# Fitting an antibody to a helical face of a Streptomyces isomerase

A surface that mixes charged side chains with alanine, glycine and proline poses two chemical problems at once. Its charges need compensation when water is displaced, while its small, nonpolar residues offer only shallow relief to grip. This was the kind of site an antibody Fv faced on an isomerase from Streptomyces.

The target sequence, which may be one domain of the protein, was: MPLITVDHSAGLDERLDHDGLAGAVHQACVDKVAARIPACKTTFRSAGENVVGDGAEPVQVLHVEIALLAGRTEEAKAALAETVLGLLPAHIQDPAGVHLSVEVRDLDPAYRSAIA

The starting heavy-chain (VH) and light-chain (VL) sequences were: VH: EVQLQESGPSLVKPSQTLSLTCSVTGDSITSGDWSWIRKFPGNKLEYMGYINFSGSTNYHPSLKSRISITRDTSKNQHYLQLSSVTTEDTATYYCANEFLDYWGEGTLVTVSA VL: DIVLTQSPATLSVTPGDSVSLSCRASQSVGYYLHWYQQKSHESPRLLIKYALMLESGIPSRFSGSGSGTDFTLSINSVETEDFGMYFCQQDQSNPLTFGGGTKLEIK

Modelled complex:
């Protein structure tokens, strides 16, 4: 049930190790919030356009959102976010200058899921 | 925000046990790992070990026969004990969080006869 | 144990100079290399995390570069408040280790 979204600049399309990044994030969820690997799902979204600040320089961005069932402390969610932030550079070619961010949030109580 | 504060005696005699307390506020000690670090005269830093959220410990190999890190979750405190100290254990002792971005103020412990 | 070797041991500079501090690891630590500043009578202060990332609240004149075994902390236009000790630290492998430090002092 960890739902993970990686939103990133199109300029990173050829620079990301998708499988390695997803695997590392899934393992961090296991280690930090007791997730199960089969329940972890990562989707990559390539943005066609991005603007950073005043738009004067081309800046690549990558944002990871991790949505969890409610019930973890704010401290546990912060530790997961920091752990995931730290593993990102190893999965990006030439990561210097890339603006990286990670957010952990709770899924809405009305959340439902199934396998068809 | 997390705050850490070391406390304990500033003078310990050789062969005795050094005992320090780290008091943590702004976070539960069961939410992460908590570390002890010391700085020797001459500005040399040594990572001593940690206690994780479940109470399990990991110690620097050179200290493992003399070090004990324990906790009291009801007081939100963790503790360092270092047995059989010598003058070479004179240092400033710090506690810190898992990511070493929050440190206590440090406490100087002198080992002297 | 992963040994971190910092050089030079001491840098004497005039405010306004730009400097680079080196940290070399005895084996690869990937990006798990962090930089700290410690001024007299203060606790260590995190400057750069994961080799490249500027910690919140740290002036932009500080930057980090490198990966694997060779790392650099750069200070563009040193200010008087920057004098003190600088340490690198790795958390790729237990035990966590620190470098021996570089002292940045006024010329």
């Amino acid at each position: 049930m960890p739902l993970i979204t990686v939103d990133h600049s199109a300029g990173l399309d050829e620079r990301l190790d998708h499988d390695g990044l997803a695997g590392a994030v899934h393992q961090a969820c296991v280690d930090k919030v007791a997730a199960r690997i089969p329940a972890c799902k990562t989707t990559f979204r390539s943005a066609g356009e991005n603007v950073v600040g005043d738009g004067a320089e081309p800046v690549q961005v990558l944002h990871v959102e991790i949505a969890l069932l409610a019930g973890r402390t704010e401290e546990a969610k912060a530790a997961l976010a920091e752990t995931v932030l730290g593993l990102l550079p190893a999965h990006i070619q030439d990561p210097a200058g890339v603006h990286l961010s990670v957010e952990v949030r709770d899924l809405d109580p009305a959340y439902r899921s199934a396998i068809a | 925000e997390v705050q850490l504060q070391e406390s304990g005696p500033s003078l310990v005699k050789p062969s005795q046990t050094l005992s320090l307390t780290c008091s943590v506020t702004g976070d539960s000690i069961t939410s992460g790992d908590w570390s002890w670090i010391r700085k020797f005269p001459g500005n040399k830093l040594e990572y001593m070990g940690y206690i994780n959220f479940s109470g399990s410990t990991n110690y620097h190999p050179s200290l493992k026969s003399r070090i004990s890190i324990t906790r009291d979750t009801s007081k939100n405190q963790h503790y360092l004990q270092l047995s059989s100290v010598t003058t070479e254990d004179t240092a400033t002792y710090y506690c810190a969080n898992e990511f070493l971005d929050y440190w206590g103020e440090g406490t100087l412990v002198t080992v002297s006869a | 144990d992963i040994v971190l070797t910092q050089s030079p041991a001491t840098l004497s500079v005039t405010p306004g100079d730009s400097v680079s501090l080196s940290c070399r690891a005895s084996q690869s630590v990937g990006y798990y290399l962090h930089w700290y500043q410690q001024k007299s009578h203060e606790s260590p202060r995190l400057l750069i995390k994961y080799a490249l990332m500027l910690e919140s609240g740290i002036p932009s004149r500080f930057s980090g570069s490198g990966s694997g075994t060779d790392f650099t902390l750069s200070i563009n236009s040193v200010e008087t408040e920057d004098f003190g000790m600088y340490f690198c630290q790795q958390d790729q492998s237990n035990p966590l280790t620190f470098g021996g430090g570089t002292k940045l002092e006024i010329k």

Numbering runs sequentially along each chain and follows no antibody convention. None of these binders was made or assayed, so all structures and outcomes are computed predictions.

At the start, heavy-chain D27 and S31 lay against target E75, heavy-chain E98 formed a salt bridge with target K32, and heavy-chain F99 rested on target A79 and E82. Light-chain K49 and Y50 also engaged E82, while light-chain Y31, L52 and M53 covered a patch spanning target L85 to P95. A script chose the replacements, and each trial was compared with the best design so far, called the template.

## Trial 1: light-chain K49T and Y50S

K49T with Y50S likely made the Fv a far looser binder than the template. Light-chain K49 had formed a salt bridge with target E82, while Y50 hydrogen-bonded to the same glutamate and lay over target G86. The variant could not be placed reliably, plausibly because two short, neutral side chains left that carboxylate without its partners.

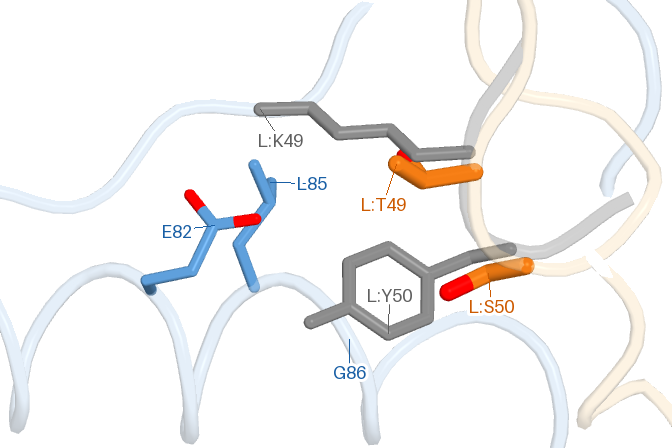
Light-chain K49T and Y50S, overlaid on the template's pose near target E82, L85 and G86, with old side chains gray, new ones orange and target residues blue. The close-ups each come from a single predicted structure, whose polar contacts are dashed; the description keeps to bonds found in a majority of the models.

## Trial 2: heavy-chain S31Y and F99M, light-chain Y50R

Predicted binding after S31Y, F99M and Y50R was much weaker. The original residues had touched target E75, A79, E82 and G86, and no dependable binding mode remained. Arginine could in principle pair with E82, but the trial also traded two rigid rings for flexible chains and added bulk beside E75.

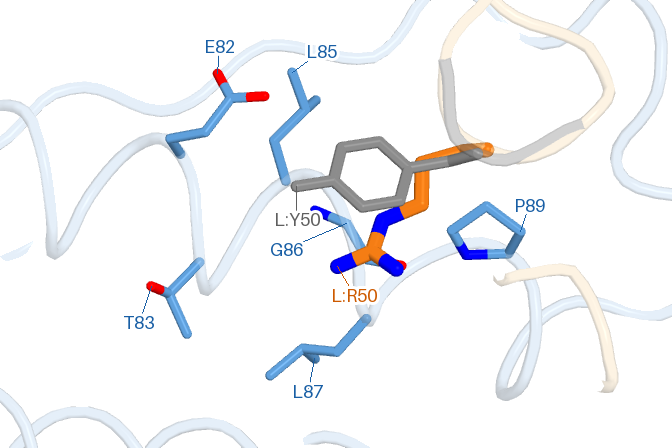
Light-chain Y50R, overlaid on the template's pose near target E82, G86 and P89.

## Trial 3: heavy-chain F99W, light-chain Y32M and L52G

For F99W, Y32M and L52G, the computed consequence for complex formation was a large loss. Heavy-chain F99 had covered target A79 and E82, light-chain Y32 had grazed G86 and L87, and L52 had leaned on P95. Tryptophan may have fitted poorly, and glycine left nothing to cover the proline, but without a credible complex the causes stayed entangled.

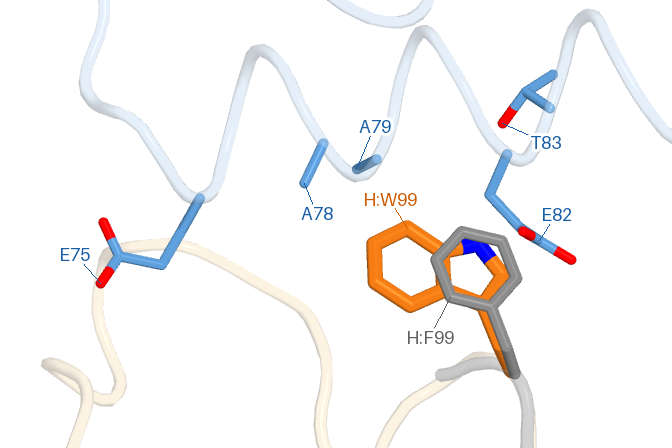
Heavy-chain F99W, overlaid on the template's pose near target A79, E82 and T83.

## Trial 4: heavy-chain S31K, light-chain Y50D

S31K with Y50D was expected to loosen binding greatly. Lysine offered a complementary charge where heavy-chain S31 had met target E75. Aspartate, however, replaced a hydrogen-bond donor to target E82 with a like charge and removed the ring over G86. Either replacement could have contributed to the uncertain placement that followed.

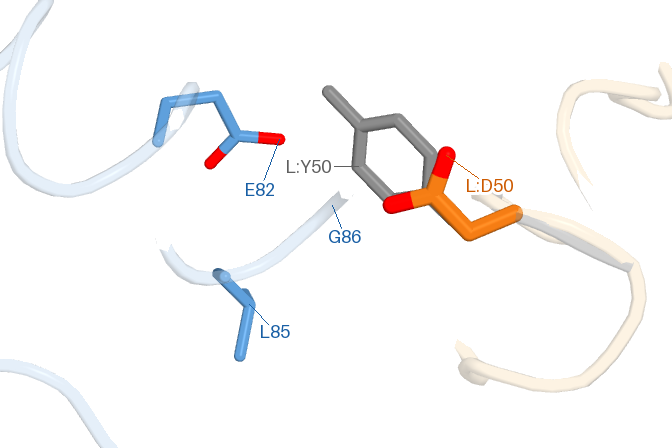
Light-chain Y50D, overlaid on the template's pose near target E82, L85 and G86.

## Trial 5: heavy-chain G26T and D27N, light-chain Y50V

After G26T, D27N and Y50V, modelled binding was far weaker. Heavy-chain G26 had made no lasting contact, and D27N removed a negative charge near target E75. Any relief was apparently outweighed, as the Fv found no convincing orientation. Valine lacked both the reach and the hydroxyl that light-chain Y50 had offered target E82.

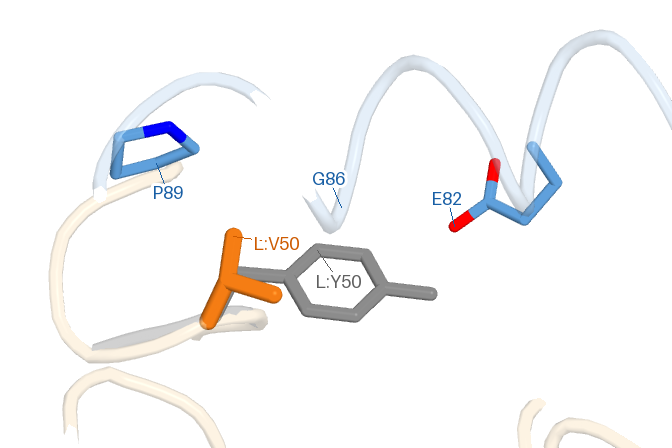
Light-chain Y50V, overlaid on the template's pose near target E82, G86 and P89.

## Trial 6: heavy-chain F99L, light-chain Y31W

F99L and Y31W brought a large predicted loss in complex formation. Heavy-chain F99 had rested on target A79 and E82, and light-chain Y31 on P89, A90 and P95. Both positions stayed hydrophobic, yet the complex became ill-defined, suggesting that shape mattered at one or both.

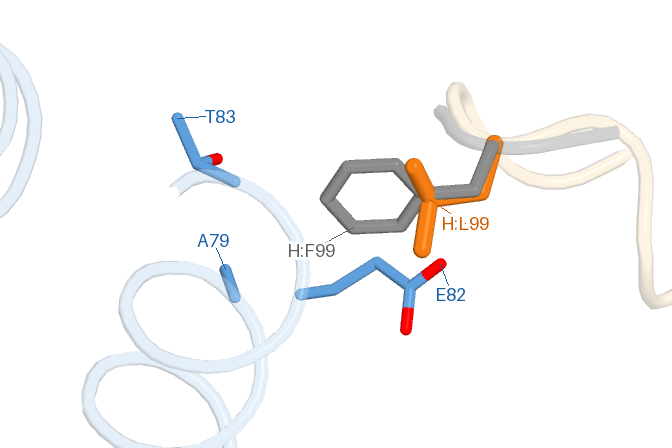
Heavy-chain F99L, overlaid on the template's pose near target A79, E82 and T83.

## Trial 7: heavy-chain D27S, light-chain Y31W

D27S with Y31W likely produced a much looser binder, again with no trustworthy placement. Serine removed the like charge beside target E75, while tryptophan enlarged the ring facing target P89, A90 and P95. Appearing in two such results made Y31W a suspect, although it was never tried alone.

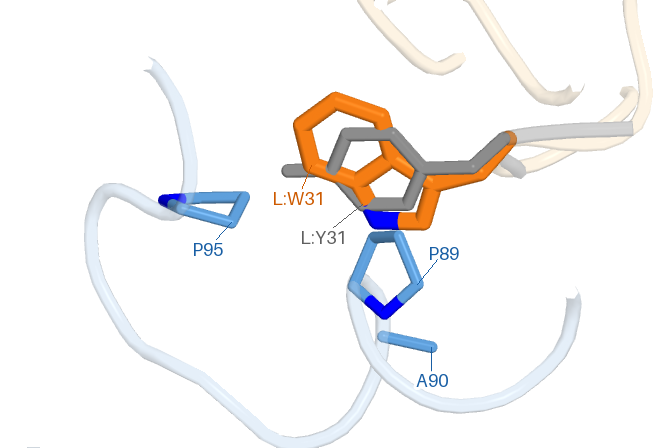
Light-chain Y31W, overlaid on the template's pose near target P89, A90 and P95.

## Trial 8: heavy-chain D27Y, light-chain Y50Q

Binding after D27Y and Y50Q was computed to be far weaker, and the new contacts could not be established. Heavy-chain position 27 lost its charge beside target E75. Glutamine could still donate a hydrogen bond to target E82, but offered no broad ring to lay over G86, where the absence of a side chain leaves the helix backbone accessible.

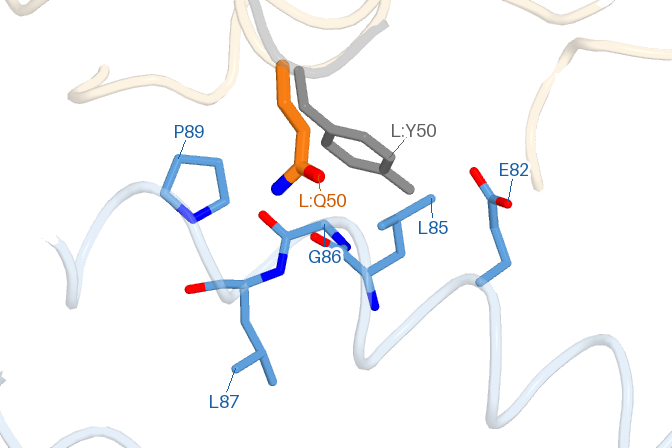
Light-chain Y50Q, overlaid on the template's pose near target E82, G86 and P89.

## Trial 9: heavy-chain S31A and F99I, light-chain Y50F

The modelled effect of S31A, F99I and Y50F on complex formation was a steep loss, with no reliable binding geometry. Phenylalanine kept the ring but dropped the hydroxyl that had bonded to target E82. Alanine also removed a hydroxyl beside target E75, and isoleucine reshaped the group facing A79, so the tyrosine hydroxyl could not be singled out.

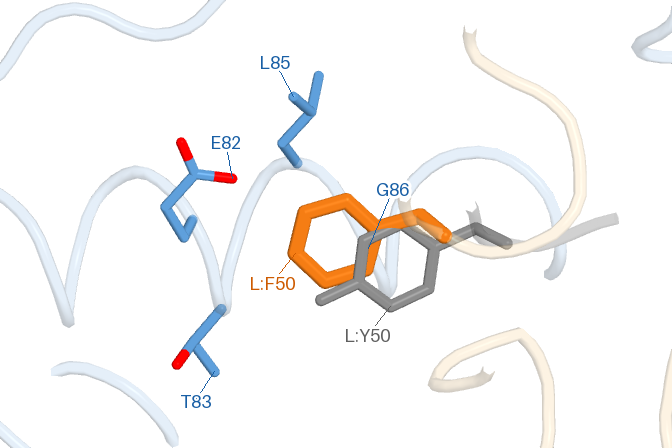
Light-chain Y50F beside target E82, L85 and G86.

## Trial 10: heavy-chain D27H and G32V

D27H with G32V likely made the Fv a tighter binder. Histidine kept the contact with target E75 without aspartate's repelling charge. Valine packed against E75 too, where glycine had made no steady contact, and the backbone of heavy-chain S28 gained a hydrogen bond to it. Charge relief and closer packing may both have helped. Both replacements entered the template.

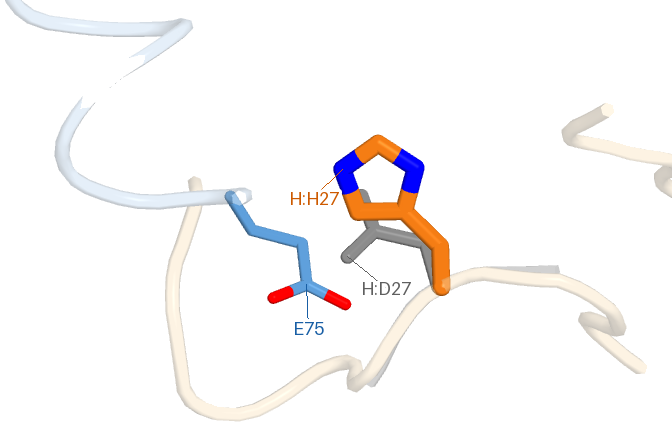
Heavy-chain D27H beside target E75.

## Trial 11: heavy-chain S54R, light-chain D91S

Predicted binding after S54R and D91S was stronger. Where serine had no stable contact, arginine brushed target V30, D31 and A34. Light-chain position 91 stayed clear of the target before and after, while heavy-chain D33 gained a salt bridge with target K32. Both replacements made the Fv more positive, which may have suited this acidic site, and both were carried forward.

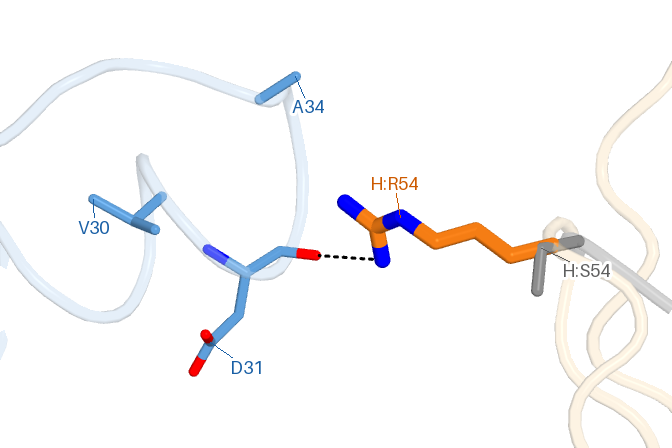
Heavy-chain S54R beside target V30, D31 and A34.

## Trial 12: heavy-chain H27D, light-chain Y32Q

H27D with Y32Q made little computed difference to complex formation. In this template, heavy-chain H27 no longer touched the target steadily, and neither did the restored aspartate. Glutamine turned the glancing contact of light-chain Y32 with target G86 and L87 into a hydrogen bond to the G86 backbone. The effects may have been small or may have cancelled, and the template stayed unchanged.

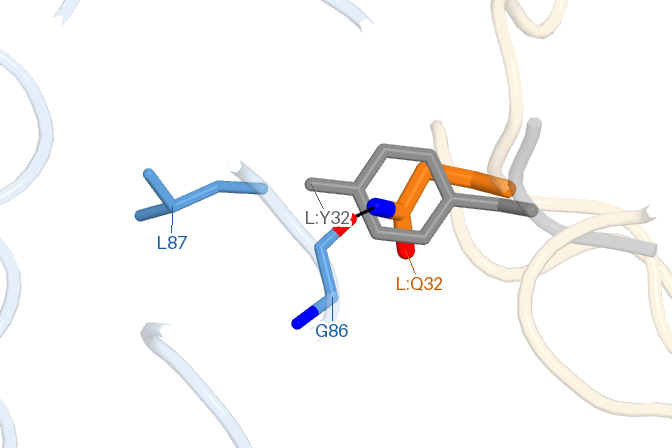
Light-chain Y32Q beside target G86 and L87.

## Trial 13: light-chain Y31F and Y32W

Y31F with Y32W likely left the Fv a far looser binder. Phenylalanine still covered target P89, A90 and P95, and tryptophan pressed more fully on G86 and L87 than tyrosine had. These contacts did not explain the drop. The missing hydroxyl or the added bulk may have carried a cost.

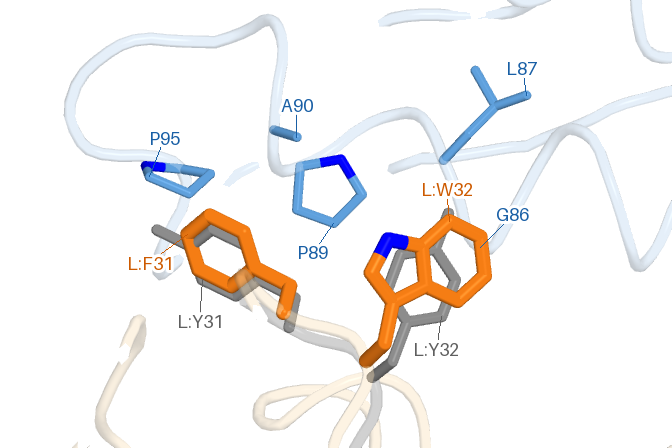
Light-chain Y31F and Y32W beside target G86, L87, P89, A90 and P95.

## Trial 14: heavy-chain H27D and S56G, light-chain Y32Q

Expected binding after H27D, S56G and Y32Q was about the same. Glutamine again bonded to the backbone of target G86, and neither heavy-chain position held a contact before or after. This was trial 12 plus S56G, so that serine appeared to matter little. None of the three was adopted here.

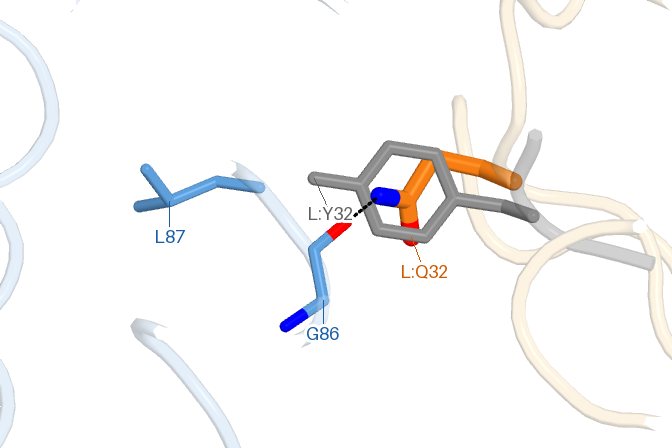
Light-chain Y32Q with target G86 and L87.

## Trial 15: heavy-chain H27Y and N52S, light-chain Y32Q

H27Y, N52S and Y32Q yielded a predicted gain in complex formation. Tyrosine reached target E75, with which histidine had lost touch, and glutamine bonded to the target G86 backbone. Heavy-chain position 52 remained out of contact, and the salt bridge from heavy-chain D33 to target K32 disappeared.

Since Y32Q had brought no net gain alongside H27D, a neutral ring against E75 was a plausible contributor, though N52S prevented a clean attribution. Tyrosine at this position had also appeared in trial 8, a reminder that companions and background can mask a replacement's effect. All three joined the template.

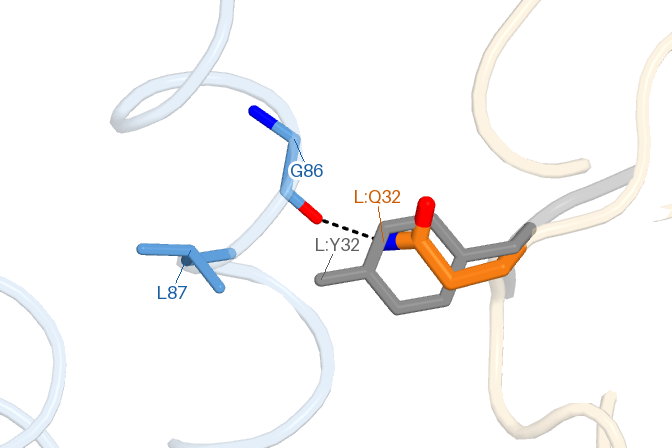
Light-chain Y32Q next to target G86 and L87.

## Trial 16: heavy-chain S28N, light-chain Y50N

S28N with Y50N was predicted to loosen binding sharply, leaving the Fv without a credible placement. Heavy-chain S28 had only skimmed target E75. Light-chain Y50 no longer bonded to E82 in this template but still covered target G86, which hinted that its packing mattered apart from that bond.

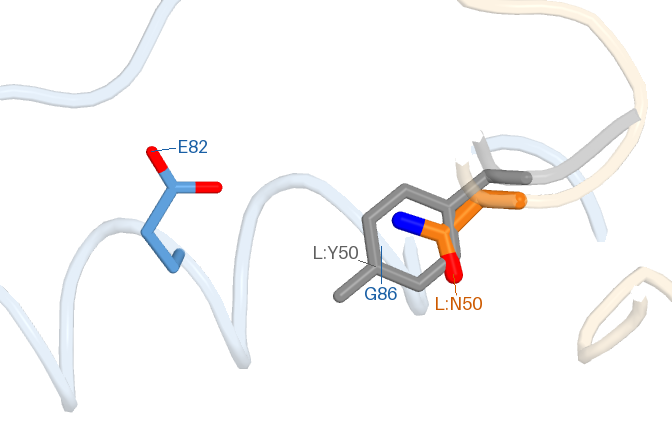
Light-chain Y50N beside target E82 and G86.

## Trial 17: heavy-chain V32G and F53Y

Modelled binding after V32G and F53Y was weaker. Phenylalanine had lightly touched target D31 and K32, and tyrosine added a hydrogen bond to the D31 backbone. Glycine, meanwhile, gave up valine's contact with target E75. The lost packing may have outweighed the new bond, consistent with trial 10, and the template was retained.

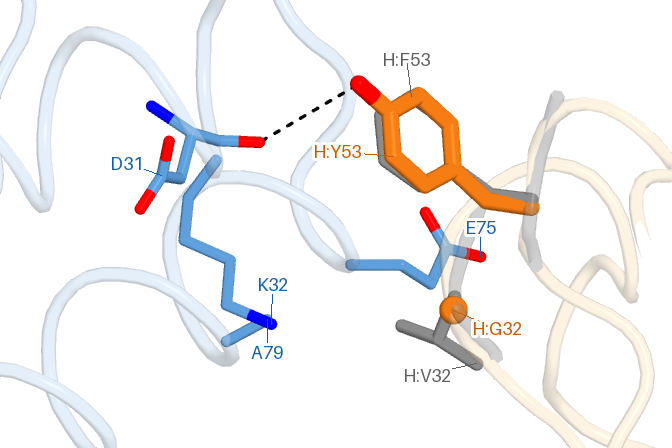
Heavy-chain F53Y and V32G near target D31, K32, E75 and A79.

## Trial 18: heavy-chain F53I, light-chain Y31I

For F53I and Y31I, the computed consequence was a large loss in complex formation, with no well-defined arrangement. Heavy-chain F53 had been peripheral, near target D31 and K32, whereas light-chain Y31 had spanned P89, A90 and P95. Isoleucine may have matched that patch poorly. Tryptophan and phenylalanine had also featured in poor results there, so a specific fit for tyrosine was a reasonable inference.

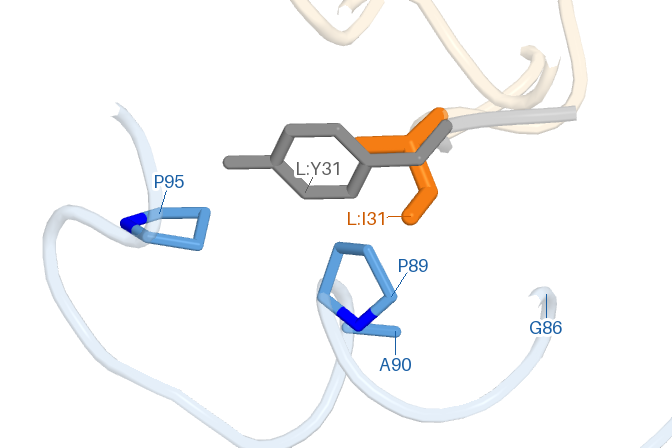
Light-chain Y31I, overlaid on the template's pose near target P89, A90 and P95.

## The final design

The best design came from trial 15 and was predicted to bind far better than the start, with a confidently modelled interface. It carried heavy-chain D27Y, G32V, N52S and S54R, plus light-chain Y32Q and D91S.

Its sequences were: VH: EVQLQESGPSLVKPSQTLSLTCSVTGYSITSVDWSWIRKFPGNKLEYMGYISFRGSTNYHPSLKSRISITRDTSKNQHYLQLSSVTTEDTATYYCANEFLDYWGEGTLVTVSA VL: DIVLTQSPATLSVTPGDSVSLSCRASQSVGYQLHWYQQKSHESPRLLIKYALMLESGIPSRFSGSGSGTDFTLSINSVETEDFGMYFCQQSQSNPLTFGGGTKLEIK

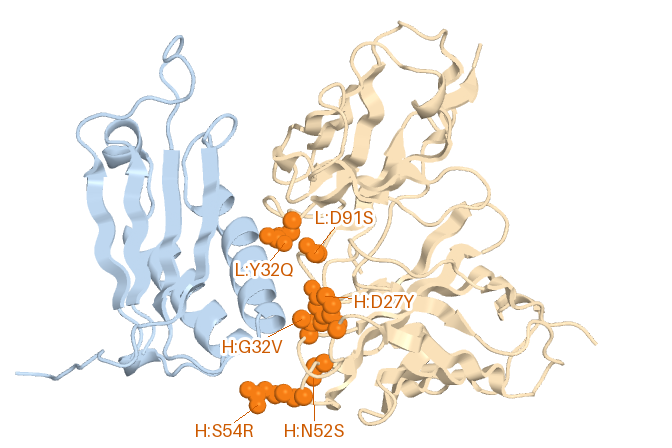
The final complex, with the target pale blue, the binder pale orange and side chains that differ from the start as orange spheres.

## What this target wants from a binder

The predictions favored keeping three aromatic residues: light-chain Y50 over target G86, light-chain Y31 over P89, A90 and P95, and heavy-chain F99 on A79 and E82. Every variant that altered one fared far worse, although each carried other replacements too. Nearby, hydrophobic light-chain L52 covered target P95, and light-chain M53 covered L85 and P89. Complementary charges paired light-chain K49 with target E82 and heavy-chain E98 with target K32.

Around target E75, the models favored neutral packing from heavy-chain Y27 and V32, with small, polar heavy-chain S31 also bonding to target T73. Light-chain Q32 supplied a hydrogen bond to the target G86 backbone. Heavy-chain R54 and light-chain S91 were favored as a pair.

The predictions argued against swapping the three rings even for similar residues, stripping E82 of its partners, or returning heavy-chain position 32 to glycine. An acid facing E75 looked unhelpful, though the evidence was weaker. An extra hydrogen bond or a larger contact did not by itself ensure better predicted binding.